# Shaping a minibinder for a thiamine diphosphokinase

How does a small helical protein grip a surface made mostly of loops? This site on thiamine diphosphokinase from Ruminococcus mixes greasy side chains, exposed backbone and charges of both signs. A partner must cover the greasy parts while compensating the polar ones for the water they lose.

Every structure and binding effect here is a computed estimate, not a measurement.

Target sequence: MGIEKELTCYIFAGAPMEFLPLVSPEPGDLILCADGGYRYAKVLGLKPDYLVGDFDTLPEREIPQDCQIRRHPIQKDDTDTMLAVKLGLSLGFRRFVLYGAIGGRLDHTIANVQTLLFLYARGAEGVLIGERNEAMLHPPGRRVYPARPDSYFSVFALTTACKGVCLEGVEYPLQDAELTADFPLGVSNHITGEQAAVTLAEGMILLVFSRDRHQSGGRA

Starting binder sequence: SDEEELQRLYRELREAYARLSPAEKRLLEGAAPEVLAFQQALESGRLTAEEVIERSRRALDEAGASTGDESREFREVYVAAVEEQVARYTR

The predicted pose of the binder on its target:
Amino acid sequence: MGIEKELTCYIFAGAPMEFLPLVSPEPGDLILCADGGYRYAKVLGLKPDYLVGDFDTLPEREIPQDCQIRRHPIQKDDTDTMLAVKLGLSLGFRRFVLYGAIGGRLDHTIANVQTLLFLYARGAEGVLIGERNEAMLHPPGRRVYPARPDSYFSVFALTTACKGVCLEGVEYPLQDAELTADFPLGVSNHITGEQAAVTLAEGMILLVFSRDRHQSGGRA
Amino acid sequence: SDEEELQRLYRELREAYARLSPAEKRLLEGAAPEVLAFQQALESGRLTAEEVIERSRRALDEAGASTGDESREFREVYVAAVEEQVARYTR
């Protein structure tokens, strides 16, 4: 509880976000922009520490004066997001928050889910944030997740099977269940109180919080 | 420009946020997802611009009901940022 907080690497990517959330980095946090994502950091008045990408779409005069540029060859194997997480890892960061990382092109969203697995394999963790969606991994173990307003809570198997799955504090609980990658058993649940608990014995779960377009705004 | 005004408001918002105690930060951060959802309701047509602003102010005031004057500036700047985002969207 009184533990000095772990520093965060914030990455702004280019998936569509019409309205931006509150973002308040602490001293020592890192701010990276992947190509296309700088527009969000700019609107938020955040000074990026690094811009990563080939910068085909960013006018030179808009580049901040005290930002470090990490160009890569146009024909590179890594996505801009992957290059950004690799840079953050190389600088010692192990907690990542990626804005503009869900939505728009589906292939980019899927690749960003793979990037969460890349981070996990290297002892790091990340969360993807899109306009109406938030996604993160749940490895073996038990964790508690606070409720979000007007949100569905979904669990997906990312491995062939996920065994020993328990969902507590949700409308549709599970007890020692098996989730499989080929059947969406845990989709569109609801946290019934302040939080849910998720337990997994074996496999890897992708957790997704989603807000329905038609339910936003607290309509009565 | 519209973008420069919103940048200025977000910078002011972060400065005001930084002056809050940890307890005040937790309370007021709790309103942020709801305020974002109201703005998204403008996009979907479920709320008018006026309703978005009014509901955002109410949510922030309710979250800050137990706080002192320190959170008043943060709440006011937050509403101003919402007003500017709404205005920018409707242009």

Each candidate is compared with the reference, the best design so far, beginning with this 91-residue binder. Substitutions are always in the binder, and target residues are marked as such.

## Candidate 1

Q: Say we change Tyr10 to Asp and Ala37 to Lys. Gain, loss, or no real change in binding?

A: A large predicted loss. In the reference, Tyr10 on helix 1 rests against target Leu44, while Ala37 on helix 2 grazes target Arg211. The candidate cannot be placed reliably. A carboxylate beside leucine could be costly, as could lysine beside arginine.

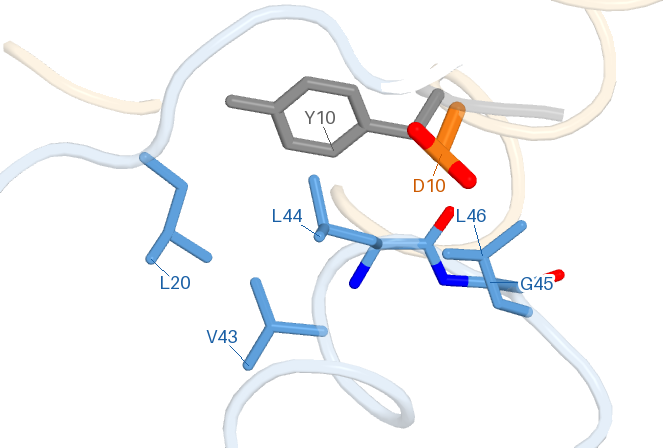
Tyr10 to Asp is overlaid on the reference pose, with the old side chain gray, the new one orange, and target residues including Val43 and Leu44 blue. Only one of the repeated predictions is pictured each time, with dashes for its possible hydrogen bonds; the text follows the consensus of the predictions, so the two can differ.

## Candidate 2

Q: Consider Leu13 to Ala, Glu70 to Leu and Glu84 to Lys. Do they raise, lower, or preserve binding?

A: They lower predicted binding sharply, leaving no dependable pose. Neither helix 4 glutamate has a steady partner on the target, but Leu13 on helix 1 meets target Leu22. Shortening it plausibly uncovers that hydrophobic surface.

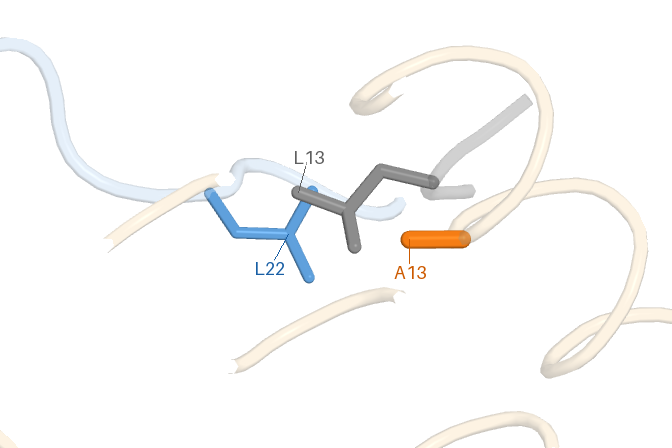
Leu13 to Ala appears beside target Leu22.

## Candidate 3

Q: Will Arg14 to Lys, Gln40 to Glu and Leu47 to Val let the binder engage more strongly?

A: No, far less strongly in the prediction, and its placement is uncertain. Arg14 on helix 1 normally hydrogen-bonds to the backbone of target Leu44 and Gly45, an arrangement lysine may struggle to copy. Gln40 on helix 2 bonds to target Arg211 and the backbone of target Glu131, and glutamate lacks its donor group. Leu47, in a loop, hardly reaches the target.

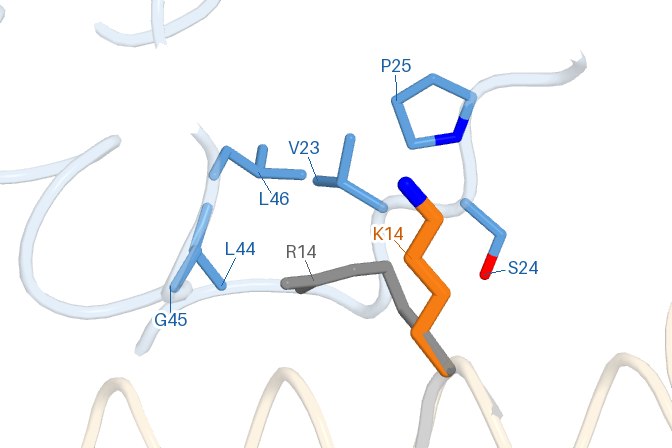
Arg14 to Lys is laid onto the reference pose near target Ser24, Leu44, Gly45 and Leu46.

## Candidate 4

Q: Tighter or looser binding after Tyr10 to Ala, Leu13 to Ile and Arg14 to Gln?

A: Much looser, as modelled, with no convincing complex. These helix 1 residues ordinarily cover target Leu44, Leu22 and Leu46. Removing a ring, moving a branch and dropping a guanidinium together may dismantle that face.

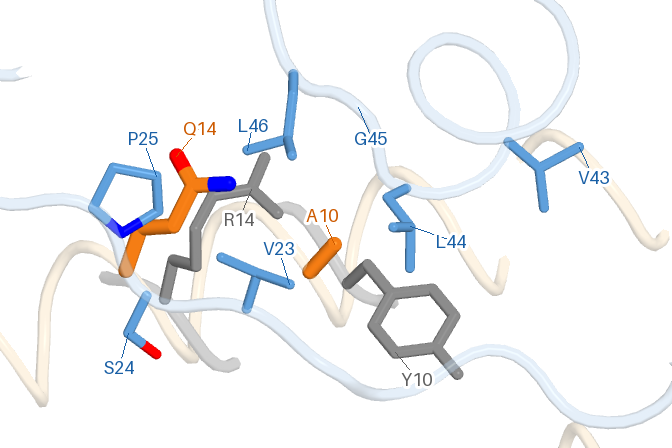
Arg14 to Gln and Tyr10 to Ala appear with target Ser24, Leu44 and Leu46.

## Candidate 5

Q: Any binding penalty from Glu3 to Asp and Gln40 to His?

A: Yes, a heavy predicted penalty. Glu3, early in helix 1, lies against target Lys42 and Val43, and aspartate has less reach. Histidine alters the hydrogen-bonding geometry offered to target Glu131 and Arg211. Without a trustworthy pose, we cannot blame either substitution alone.

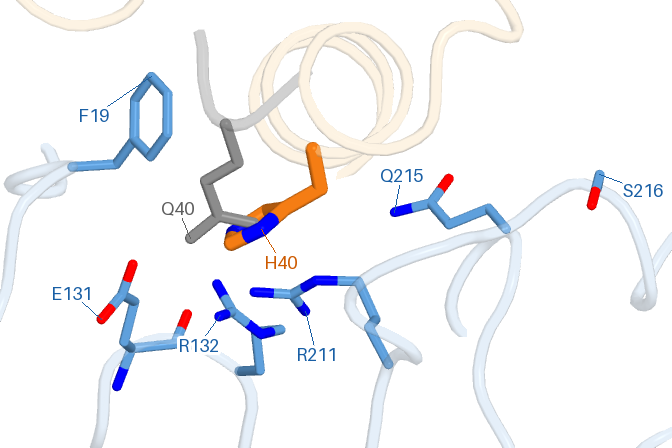
Gln40 to His is shown among target Glu131, Arg132 and Arg211.

## Candidate 6

Q: Say we change Pro33 to Asp and Ala80 to Glu. Gain, loss, or no real change?

A: A predicted gain, and both substitutions enter the reference. Asp33 on helix 2 touches target Pro149 just as proline does, and position 80 on helix 4 has no steady contact either way. The binder's Glu43 even loses a salt bridge to target Arg213, so the contacts do not explain the improvement.

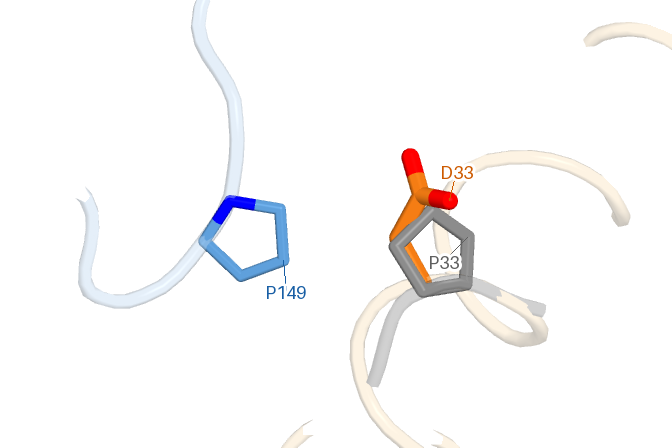
Pro33 to Asp sits beside target Pro149.

## Candidate 7

Q: Consider Arg11 to Tyr and Phe74 to His. Do they raise, lower, or preserve binding?

A: They lower computed binding greatly, and no clear pose emerges. In the reference, Arg11 on helix 1 lies over target Gly45, and Phe74 reaches from helix 4 to target Leu22. Polar histidine is probably a poorer cover for leucine, and a rigid tyrosine may also fit badly.

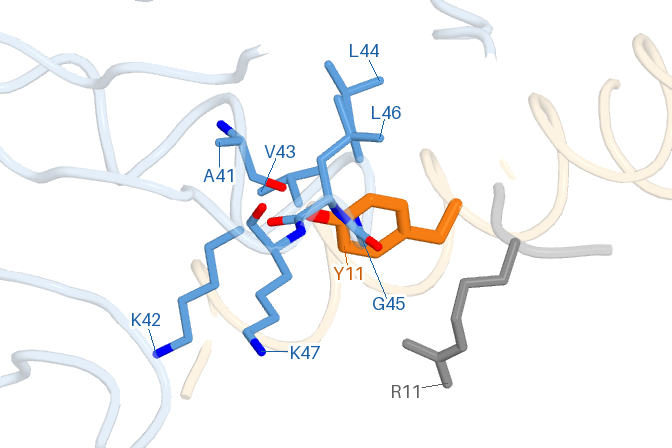
Arg11 to Tyr is overlaid on the reference pose near target Leu44, Gly45 and Leu46.

## Candidate 8

Q: Will Tyr10 to Ala, Arg11 to Glu, Leu13 to Phe and Tyr89 to Phe strengthen engagement?

A: No, it is predicted to weaken greatly. Ala10 still touches target Leu44 but loses tyrosine's contact with target Val43 and its hydrogen bond to the backbone of target Leu20. Glu11 lets go of target Gly45. Both new phenylalanines keep their predecessors' partners, yet the binder's Tyr17 and Phe74 leave target Leu22. Thinner packing around helix 1 is a likely cause.

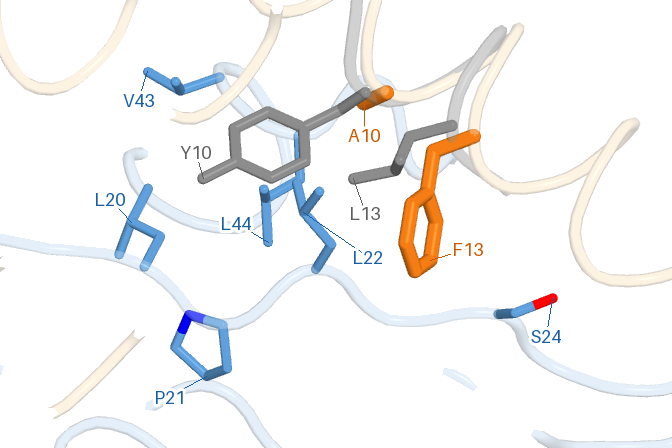
Tyr10 to Ala and Leu13 to Phe appear with target Leu20, Leu22, Val43 and Leu44.

## Candidate 9

Q: Tighter or looser binding after Leu6 to Pro and Tyr10 to His?

A: Far looser, by prediction, with no reliable placement. Leu6 and Tyr10 both lean on target Val43 in the reference. Proline lacks the backbone NH a helix needs and may distort helix 1, while histidine offers less hydrophobic surface.

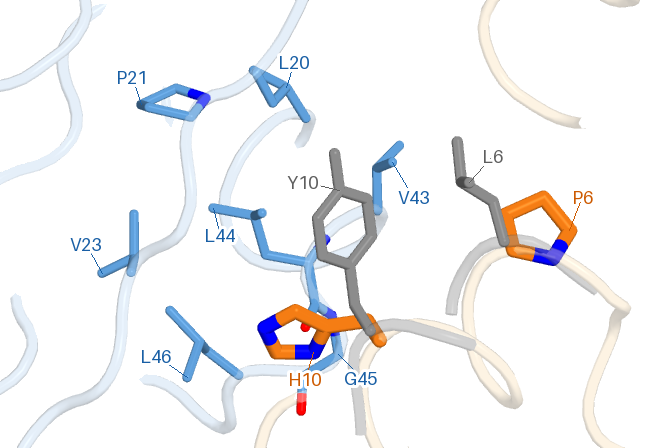
Tyr10 to His and Leu6 to Pro are laid onto the reference pose beside target Leu20, Val43 and Leu44.

## Candidate 10

Q: Any binding penalty from Arg14 to Phe, Tyr17 to Gln and Gln39 to Trp?

A: Yes, a large computed penalty. Phe14 still meets target Leu46 but cannot make arginine's hydrogen bonds to the target backbone. Gln17 on helix 1 trades packing for a hydrogen bond to target Ser24, and Trp39 on helix 2 stays on target Phe19. The binder shifts, gaining contacts around target Leu22 and Ser24 while losing others at target Lys42, Arg132 and Pro149. Arginine may help hold it in register.

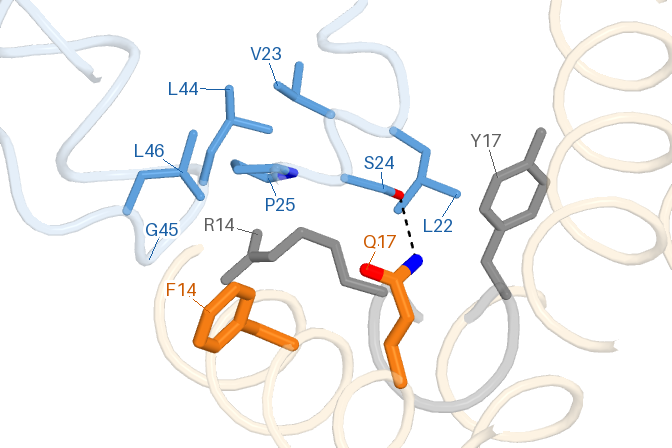
Arg14 to Phe and Tyr17 to Gln are shown with target Ser24, Leu44, Gly45 and Leu46.

## Candidate 11

Q: Say we change Glu3 to Pro, Leu13 to Phe and Gln85 to Asp. Gain, loss, or no real change?

A: A steep predicted loss, without a credible pose. Gln85 on helix 4 normally lies against target Phe19, where a shorter, charged aspartate seems ill suited. The other substitutions could disturb helix 1 at target Val43 and Leu22.

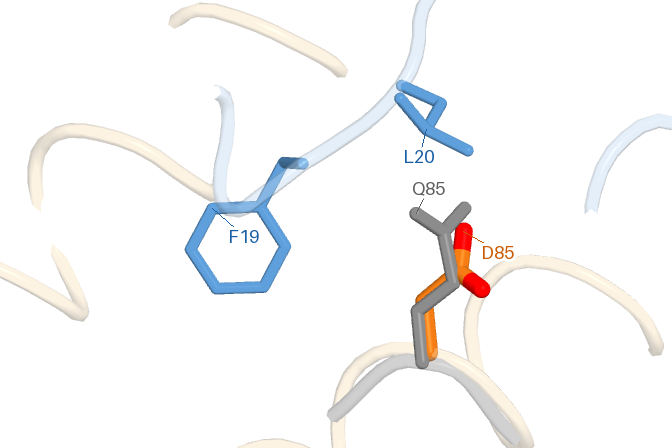
Gln85 to Asp is overlaid on the reference pose by target Phe19 and Leu20.

## Candidate 12

Q: Consider Tyr10 to Trp, Arg14 to Ser and Arg46 to Ser. Do they raise, lower, or preserve binding?

A: They lower expected binding severely, and the pose is unresolved. Tryptophan may crowd the space beside target Leu44. Serine probably cannot reach the backbone that Arg14 holds, or target His214 and Gln215, which Arg46 touches from a binder loop.

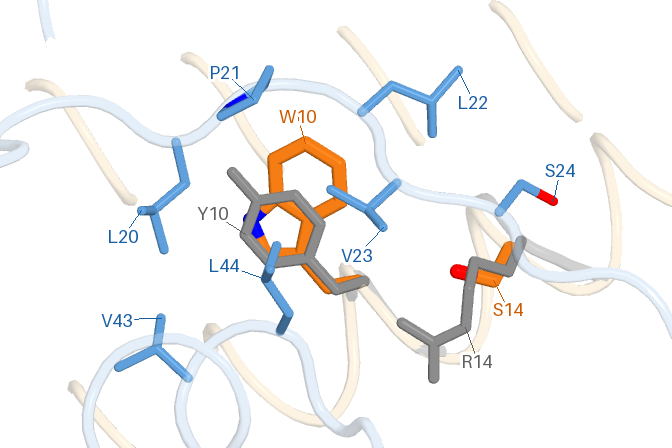
Tyr10 to Trp and Arg14 to Ser are laid onto the reference pose near target Leu20, Ser24 and Leu44.

## Candidate 13

Q: Will Glu3 to Lys, Glu34 to Ser and Gln85 to Trp let the binder engage more strongly?

A: No, much less strongly as modelled, with no settled arrangement. Lys3 could repel target Lys42, Ser34 could lose helix 2's glutamate contact with target Pro149, and Trp85 could be too bulky beside target Phe19.

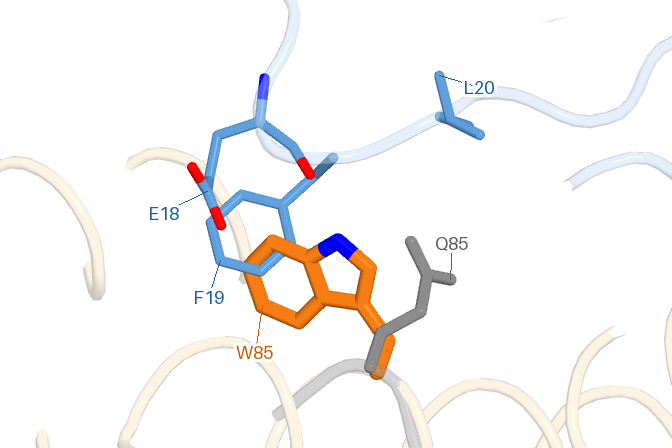
Gln85 to Trp is overlaid on the reference pose beside target Glu18, Phe19 and Leu20.

## Candidate 14

Q: Tighter or looser binding after Tyr10 to Phe, Tyr17 to Leu, Gln40 to His and Glu43 to Gln?

A: Much tighter, by prediction, and this becomes the reference. Glu43 on helix 2 pairs with target Arg132 but also sits near the like charge of target Glu131. Neutral Gln43 hydrogen-bonds to both and touches target Phe19, plausibly relieving repulsion. His40 preserves the bonds to target Glu131 and Arg211.

Phe10 gives up the hydroxyl's hydrogen bond and settles against target Leu22 and Leu44, while Leu17 makes only glancing contact. Elsewhere, the binder's Asp33 and Arg46 gain salt bridges to target Arg211 and Asp150, respectively, and its Ser44 bonds to target Asp212.

No substitution earns the credit alone. His40 also appears in candidate 5, so a poor combination need not condemn each member.

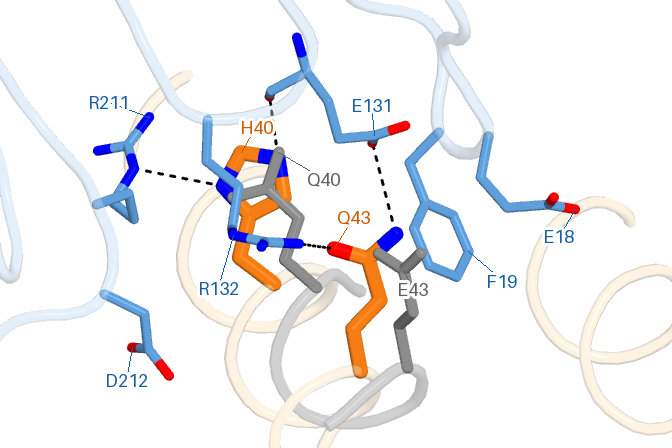
Gln40 to His and Glu43 to Gln appear among target Phe19, Glu131, Arg132 and Arg211.

## Candidate 15

Q: Any binding penalty from Val35 to Ala, Ala41 to Gly and Ala81 to Val?

A: None; it is a predicted bonus, and all three join the reference. Positions 35 on helix 2 and 81 on helix 4 have no steady target contact before or after, and position 41 only brushes target Asp212. The binder's Phe10 picks up target Leu20, while its Gln7 and Asp33 shed some packing. The helices may settle differently, but the contacts give no clear explanation.

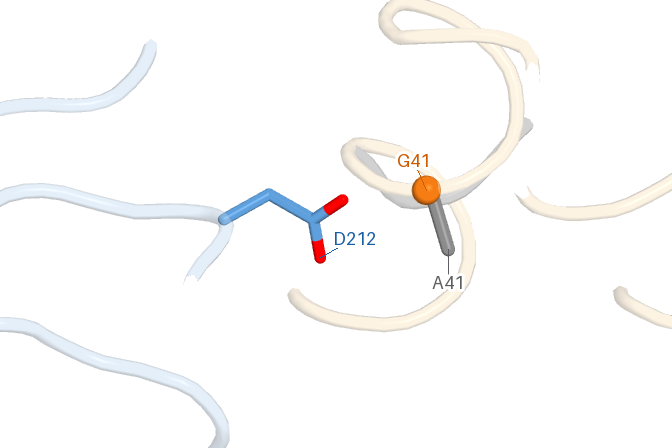
Ala41 to Gly sits near target Asp212.

## Candidate 16

Q: Say we change Arg14 to Lys and Gln85 to Ser. Gain, loss, or no real change?

A: A large computed loss, with no dependable pose. Lysine keeps the charge but lacks the broad guanidinium suited to bridging the backbone of target Leu44 and Gly45. Gln85 now both touches target Phe19 and bonds to the backbone of target Leu20, probably beyond serine's reach.

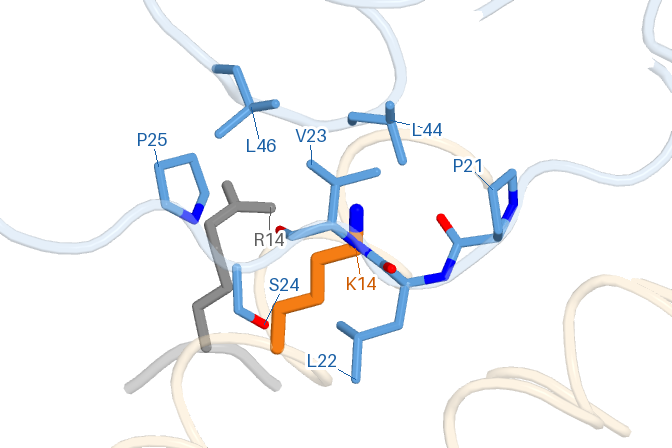
Arg14 to Lys is laid onto the reference pose near target Ser24, Leu44 and Leu46.

## Candidate 17

Q: Consider Gln7 to Asp and Tyr89 to Val. Do they raise, lower, or preserve binding?

A: They lower predicted binding greatly. Asp7 on helix 1 keeps a backbone-to-backbone bond with target Val43 but loses contact with target Gly45 and the bond to the backbone of target Lys42, presumably for want of an amide donor. Val89 on helix 4 still touches target Glu18 and Phe19, though with a smaller side chain. The binder's Phe10 and Arg46 also part from target Leu20 and His214, respectively.

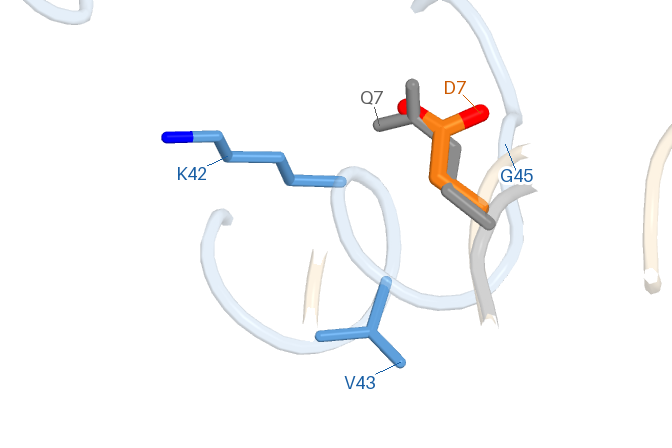
Gln7 to Asp is shown with target Lys42, Val43 and Gly45.

## What this target asks of a binder

Candidate 15 is the best design overall, predicted to bind far better than the start. It carries the substitutions of candidates 6, 14 and 15.

Final binder sequence: SDEEELQRLFRELREALARLSPAEKRLLEGAADEALAFQHGLQSGRLTAEEVIERSRRALDEAGASTGDESREFREVYVEVVEEQVARYTR

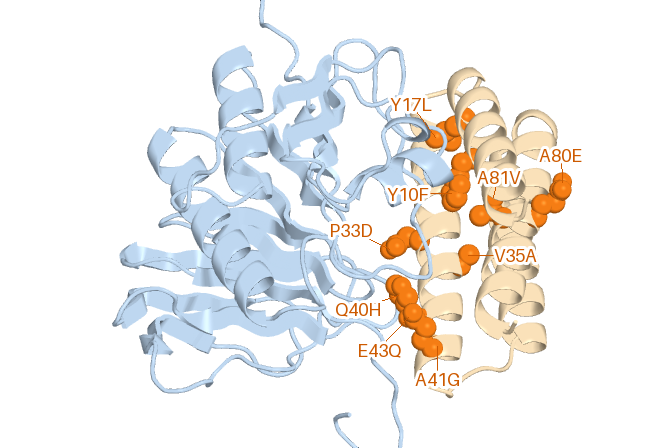
The final complex shows the target in pale blue and the binder in pale orange, with side chains that differ from the start as orange spheres.

The predictions favor hydrophobic cover for the target's greasy patch: Leu6 on target Val43, Phe10 on target Leu20 and Leu44, and Leu13 and Phe74 on target Leu22. The binder's Leu36, Gln39, Gln43, Gln85 and Tyr89 surround target Phe19.

They also favor side chains that can donate hydrogen bonds to the target backbone, namely Gln7, Arg14, His40 and Gln85. Every candidate replacing Arg14 fares far worse, though always alongside other substitutions. In the charged region, the preferred arrangement puts neutral Gln43 beside target Glu131, acidic Asp33 opposite target Arg211, and basic Arg46 against target Asp150 and Asp212.

Since no substitution is tested alone, the cautions remain inferences. The predictions argue against small, strongly polar or oversized residues at position 10, proline within helix 1, shortening the backbone-binding side chains, and placing like charges face to face.